# Nanobody side chains at a helix and strand surface of PmgA

This site on PmgA posed a mixed chemical problem. A binder had to cover exposed hydrophobic side chains on a helix, satisfy the backbone of a neighbouring strand, and accommodate both acidic and basic residues.

Target sequence: MANNNEIDPLLTLELSGVKTYESQEEAWGARLYEWLNTYQGEVYGDPSWGNVLPQFKHEPTNLSHVQIAVEAMLLQKLTVDLSDIPISGLSVAEGDAFDKLKISIRIRDITITQDVVL

Starting nanobody: QVQLVESGGGLVQPGGSLRLSCAASGFSLSSSNVRLLGWFRQAPGQGLEAVAAIRGSGGSTYYADSVKGRFTISRDNSKNTLYLQMNSLRAEDTAVYYCAALVRPSDYDNNFKLYWGQGTLVTVSS

Backbone model:
């Protein structure tokens, strides 16, 4: 459980007593989805929080060095921004078009997949 | 059981060199099931930083801008060991260095598991 280094809307909701998720994995998945849709710099008061996928805009998604750089960045940022989530797997591959990247992140038994236009 | 064990850390003077090793067991580094092998570091009071990585298919590498030209990632499949050669070390390279691997436990492409070693401390100090 993160101690006091994060401001997390899901944690705040849990403190209010709302029990909207069937499992902790669902709550972790929701926070990961939020992170994947929040660019670094968009959060007031925490400008370092968020993904840096826009740095790869217009890069060809089928090139191995682009995919490896995205994988390394994701591992780095996820372990910092979402340090309490037990990420157990990661895959970055070209999507169904030259400008799409398919990002899959595993949390125990669930996998969250998002296509990102670069 | 998949394990990664780092070694080779220690105290070194600025400008010196050090080679880190990451011995893998429970899988072969040459296996097509290896997606990514990498080195990450965490300095005191800092977040984790990706240092270098190599694709399992044996080609592409990644280096952080802060280490390009000074660090080299490599592997020796006969010893099942990943290496990080660190040259021209600077005080800011002081950190705990972690080996990481993304490995497919089966032939299914979307099921890559992430494994970490225990870390090895590198201190660069005069």
């Amino acid at each position: 459980m993160a101690n006091n280094n994060e401001i997390d809307p899901l944690l705040t909701l849990e403190l209010s007593g709302v029990k909207t998720y069937e499992s902790q994995e669902e709550a972790w998945g929701a926070r990961l989805y939020e992170w994947l849709n929040t660019y670094q710099g968009e959060v007031y008061g925490d400008p370092s929080w968020g993904n840096v996928l826009p740095q790869f805009k217009h890069e060809p998604t089928n090139l191995s060095h682009v995919q490896i750089a995205v994988e390394a960045m994701l591992l780095q940022k996820l372990t910092v921004d979402l340090s309490d989530i037990p990420i157990s797997g990661l895959s970055v591959a070209e999507g169904d078009a030259f400008d799409k990247l398919k990002i899959s992140i595993r949390i125990r038994d669930i996998t969250i997949t998002q296509d990102v236009v670069l | 059981q998949v394990q990664l064990v780092e070694s080779g850390g220690g105290l070194v003077q600025p400008g010196g060199s050090l080679r880190l090793s990451c011995a893998a067991s429970g899988f072969s580094l040459s296996s097509s099931n290896v997606r990514l092998l990498g080195w990450f570091r965490q300095a005191p009071g800092q977040g984790l930083e990706a240092v270098a990585a190599i694709r399992g298919s044996g080609g592409s590498t990644y280096y952080a801008d802060s280490v390009k030209g000074r660090f080299t990632i490599s592997r020796d499949n006969s010893k099942n060991t990943l290496y990080l050669q660190m040259n021209s070390l600077r005080a800011e390279d002081t950190a705990v260095y972690y080996c990481a691997a993304l490995v497919r436990p089966s032939d299914y492409d979307n099921n890559f598991k992430l494994y970490w070693g225990q870390g090895t401390l590198v201190t660069v100090s005069s």

Numbering runs sequentially along each chain and follows no antibody scheme. All structures and effects on binding were computed predictions, not measurements. Each mutant was made from, and compared with, the best design up to that point, called the working design.

## 1. L114F

The binding outlook for L114F was predicted to be negative. In CDR3, L114 had rested against target L75 and S88 and shared a backbone hydrogen bond with S88. The mutant could not be placed reliably, perhaps because a rigid ring was too large for this spot.

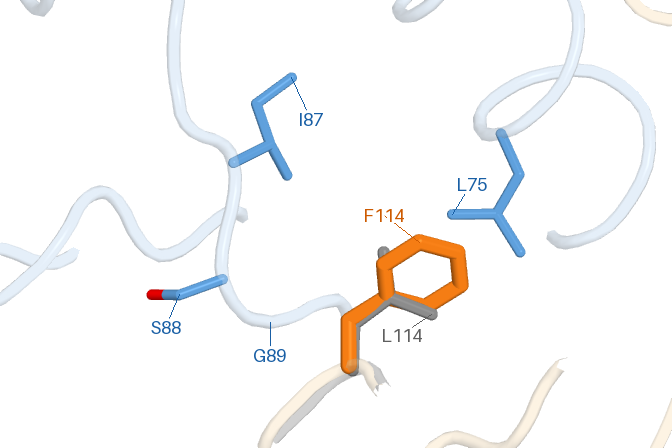
L114F is overlaid on the earlier pose, with the old side chain gray, the new one orange, and target L75, I87, S88 and G89 blue. The close-ups each come from a single predicted structure, whose polar contacts are dashed; the text goes by what most predictions agree on, which may be fewer bonds.

## 2. L102K

The computed verdict on L102K was detrimental. L102 in CDR3 had touched target L90, and lysine left no dependable binding pose. Burying a charge against a hydrocarbon side chain was probably costly.

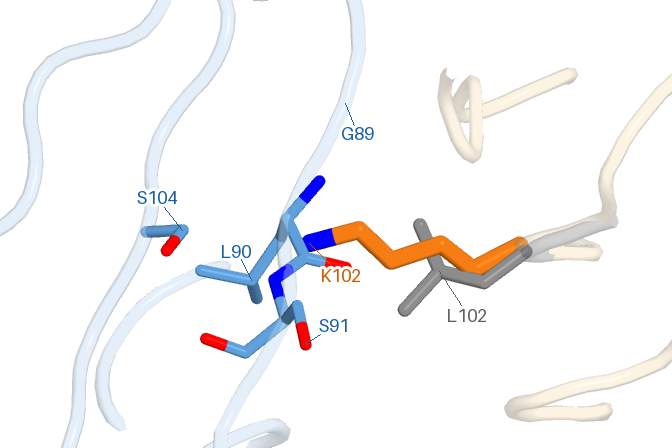
L102K is overlaid on the earlier pose near target G89, L90 and S91.

## 3. L114N

The predicted effect of L114N on affinity was detrimental. The nanobody's placement became uncertain, and a small amide was presumably a poor substitute for leucine against target L75. Together with L114F, this suggested that both shape and hydrophobicity mattered.

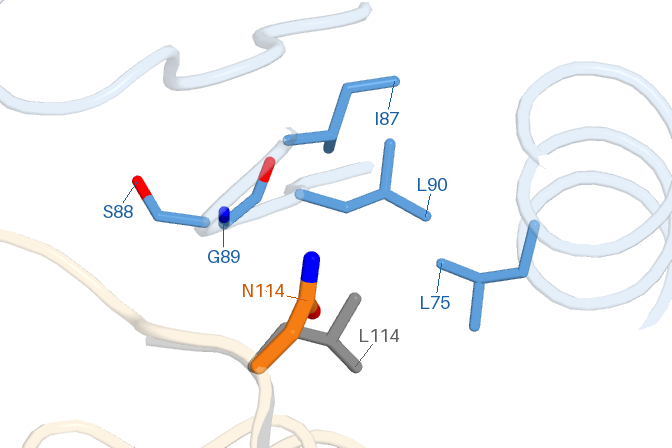
L114N is overlaid on the earlier pose near target L75, S88 and L90.

## 4. D107P

D107P had a positive predicted binding outlook and entered the working design. Neither residue at this CDR3 position touched the target consistently, but binder N111 gained a backbone hydrogen bond to target R106. Proline restricts the backbone, so it may have helped indirectly by shaping the loop.

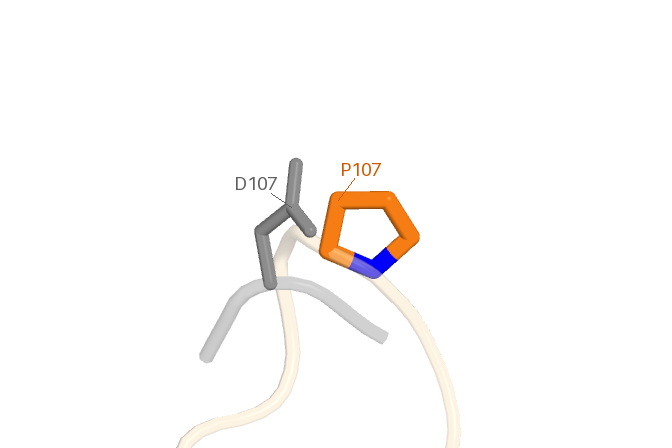
D107P is shown with no target residue close enough to draw.

## 5. N111R

For N111R, the computed verdict was strongly detrimental. N111 in CDR3 had just acquired its backbone bond to target R106, and the mutant gave no trustworthy complex. Arginine may have repelled R106 or distorted the loop.

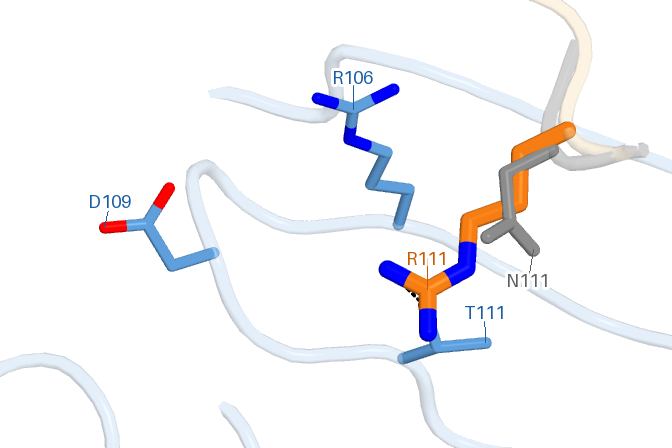
N111R is shown with target R106, D109 and T111.

## 6. R35Y

The expected effect of R35Y on affinity was unfavorable. R35 in CDR1 had formed a salt bridge with target E71 and a hydrogen bond to the target's V92 backbone. Tyrosine kept the V92 bond and lay against target E71 and S91, but replaced the salt bridge with a hydrogen bond. Elsewhere, binder L36 lost contact with E71, binder R55 lost its bond to target S64, and binder F112 lost its backbone pairing with target L90. The ring's new contacts apparently did not repay these losses.

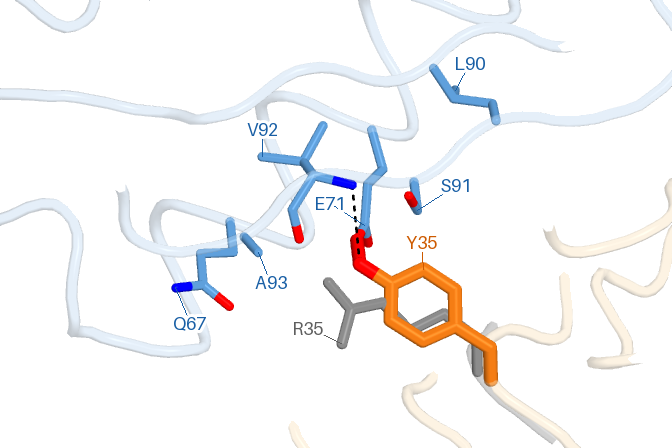
R35Y is shown with target Q67, E71, S91 and V92.

## 7. L102E

The modelled binding outlook for L102E was strongly negative. Leucine had covered target G89 and L90, whereas the glutamate mutant had no reliable placement. Since both charges had now fared badly, the position seemed to need a nonpolar side chain.

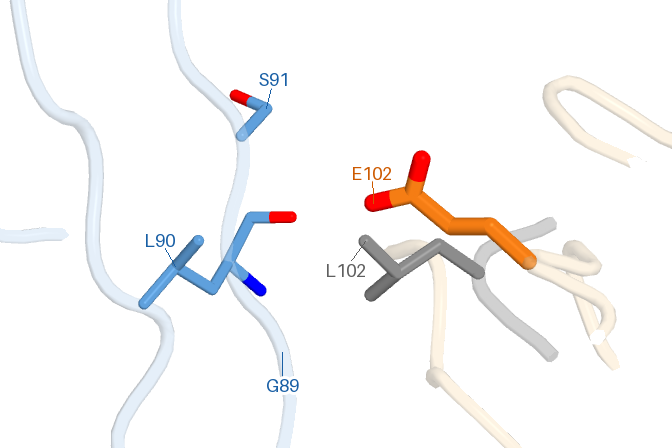
L102E is shown with target G89, L90 and S91.

## 8. A53V

A53V was judged strongly detrimental in the prediction. A53 in CDR2 had sat against target I68, and with valine the pose became uncertain. Both residues are nonpolar, so the likely problem was a lack of room for a branched side chain.

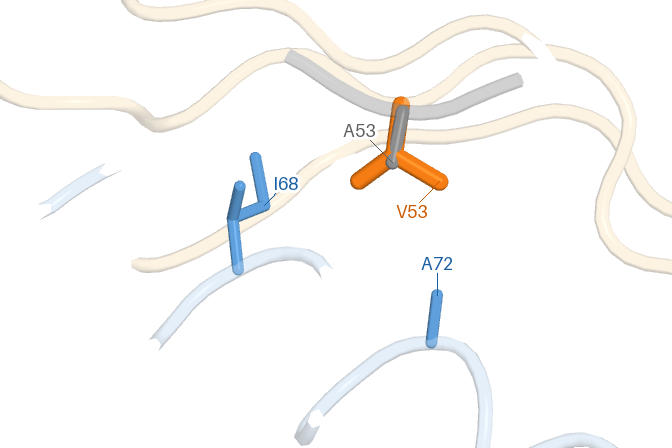
A53V is shown with target I68 and A72.

## 9. T61N

The computed effect of T61N on affinity was detrimental. T61 in CDR2 had only grazed target I68, yet the mutant could not be positioned with confidence. So slight a contact did not explain the result.

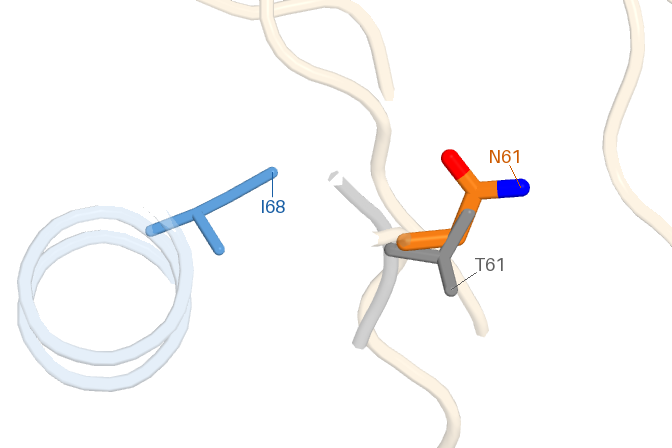
T61N is shown with target I68.

## 10. R55Y

The binding outlook predicted for R55Y was strongly negative. R55 in CDR2 had made a hydrogen bond to target S64, a contact with I68 and a salt bridge with E71. Tyrosine yielded no convincing pose. It removed the charge, but also introduced a stiff ring that may have crowded the helix.

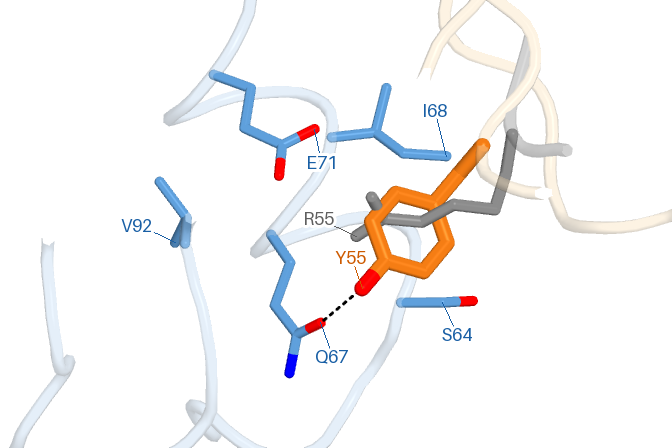
R55Y is shown with target S64, Q67, I68 and E71.

## 11. K113F

The computed verdict on K113F was beneficial, and it joined D107P in the working design. K113 in CDR3 had lain against target R106, bringing two positive charges together. Phenylalanine kept the contact without the repulsion, and aromatic rings generally pair well with arginine. This apparently outweighed losing binder L102's contact with target G89 and binder N111's backbone bond to R106.

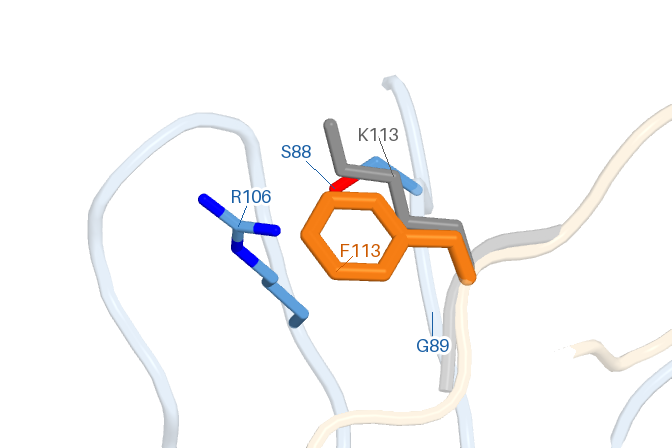
K113F is shown with target S88, G89 and R106.

## 12. R35Y

On the new background, R35Y was expected to lower affinity. Tyrosine again kept the bond to target V92, touched S91 and reduced the E71 salt bridge to a hydrogen bond. It also gave up a bond that R35 now made to target Q67. Binder L36, R55 and F112 lost the same contacts as in mutant 6. A new bond from R55 to Q67 and renewed contact between binder L102 and target G89 did not compensate.

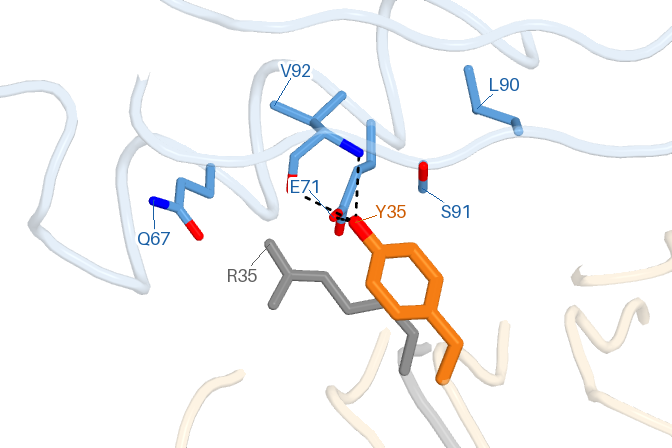
R35Y is shown with target Q67, E71, L90, S91 and V92.

## 13. R35P

R35P had a strongly negative predicted binding outlook. Arginine had engaged target Q67, E71 and V92, and no dependable complex emerged with proline. Its side chain offers neither charge nor hydrogen bond donors, and it may also have strained CDR1.

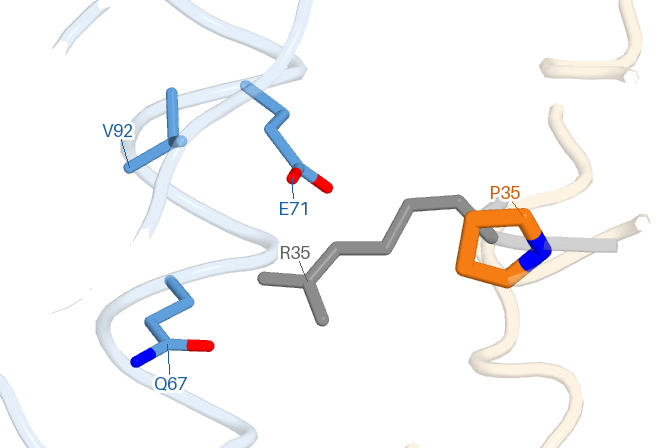
R35P is overlaid on the earlier pose near target Q67, E71 and V92.

## 14. R55A

The modelled verdict on R55A was beneficial, and the change was carried forward. By this stage, binder R55 bonded to target S64 and touched I68 but no longer had its salt bridge with E71. Alanine kept only the I68 contact. Set beside R55Y, this suggested that the charge was dispensable and that a small side chain fitted the helix more easily.

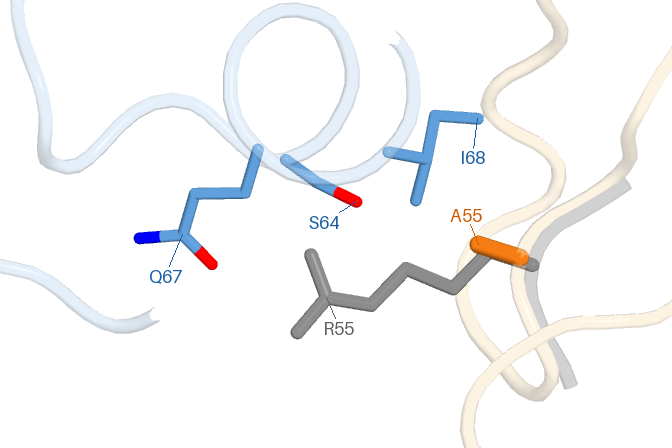
R55A is shown with target S64, Q67 and I68.

## 15. R35Y

With R55A present, the predicted effect of R35Y on affinity was strongly detrimental. R35 had still held target Q67, E71 and V92, and this time tyrosine left the pose unresolved. The larger penalty may have arisen because neither arginine remained to complement E71.

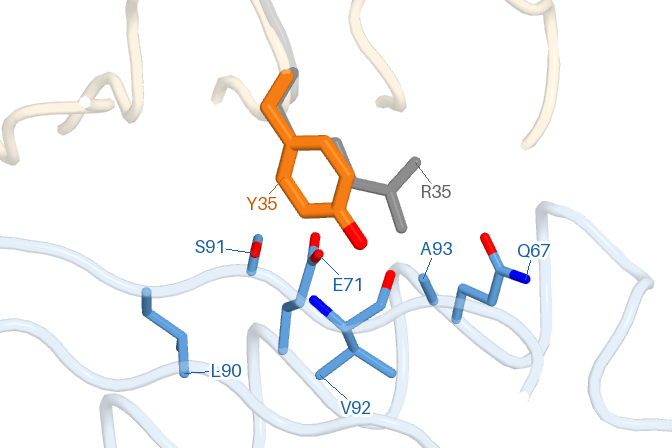
R35Y is overlaid on the earlier pose near target Q67, E71, S91 and V92.

## 16. G58D

The predicted binding outlook for G58D was neutral, and the change was not kept. G58 in CDR2 had made no lasting contact. Aspartate and its binder neighbour S57 both gained hydrogen bonds to target S64, while binder S60 lost its bond and contact there. The exchange appeared to cancel out.

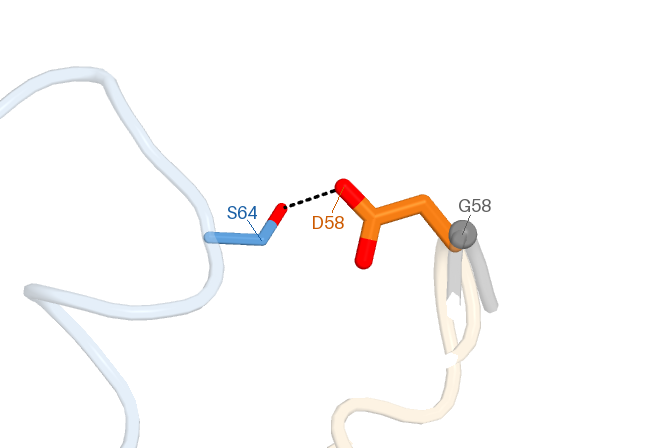
G58D is shown with target S64.

## The resulting design

The best design was D107P+K113F+R55A. It was predicted to bind far better than the starting nanobody, with moderate confidence in the modelled interface.

Final sequence: QVQLVESGGGLVQPGGSLRLSCAASGFSLSSSNVRLLGWFRQAPGQGLEAVAAIAGSGGSTYYADSVKGRFTISRDNSKNTLYLQMNSLRAEDTAVYYCAALVRPSPYDNNFFLYWGQGTLVTVSS

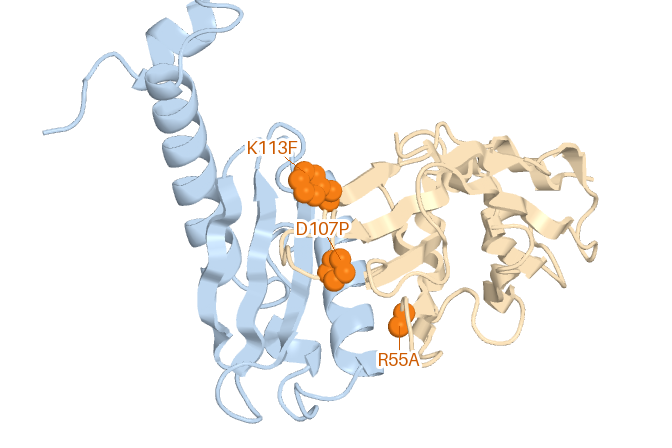
The whole final complex is shown with the target pale blue, the binder pale orange and the changed side chains as orange spheres.

## What the predictions favored

Along the target helix, the predictions favored arginine at binder position 35, where it paired with target E71 and bonded to Q67 and the V92 backbone. Against target I68 they favored alanine at binder positions 53 and 55. Binder L36, F40, L48, A50, S60 and Y62 also lined the helix, though none was varied.

Along the strand, leucine was preferred at binder positions 102 and 114, against target L90 and L75 respectively. Binder F112 and L114 supplied backbone pairing with target L90 and S88. Phenylalanine at binder 113 suited target R106, and proline at binder 107 helped without steady contact.

The predictions disfavored tyrosine or proline at binder position 35, added bulk at 53, tyrosine at 55, either charge at 102, asparagine at 61 or 114, and phenylalanine at 114. They also disfavored positive side chains at 111 and 113, near target R106.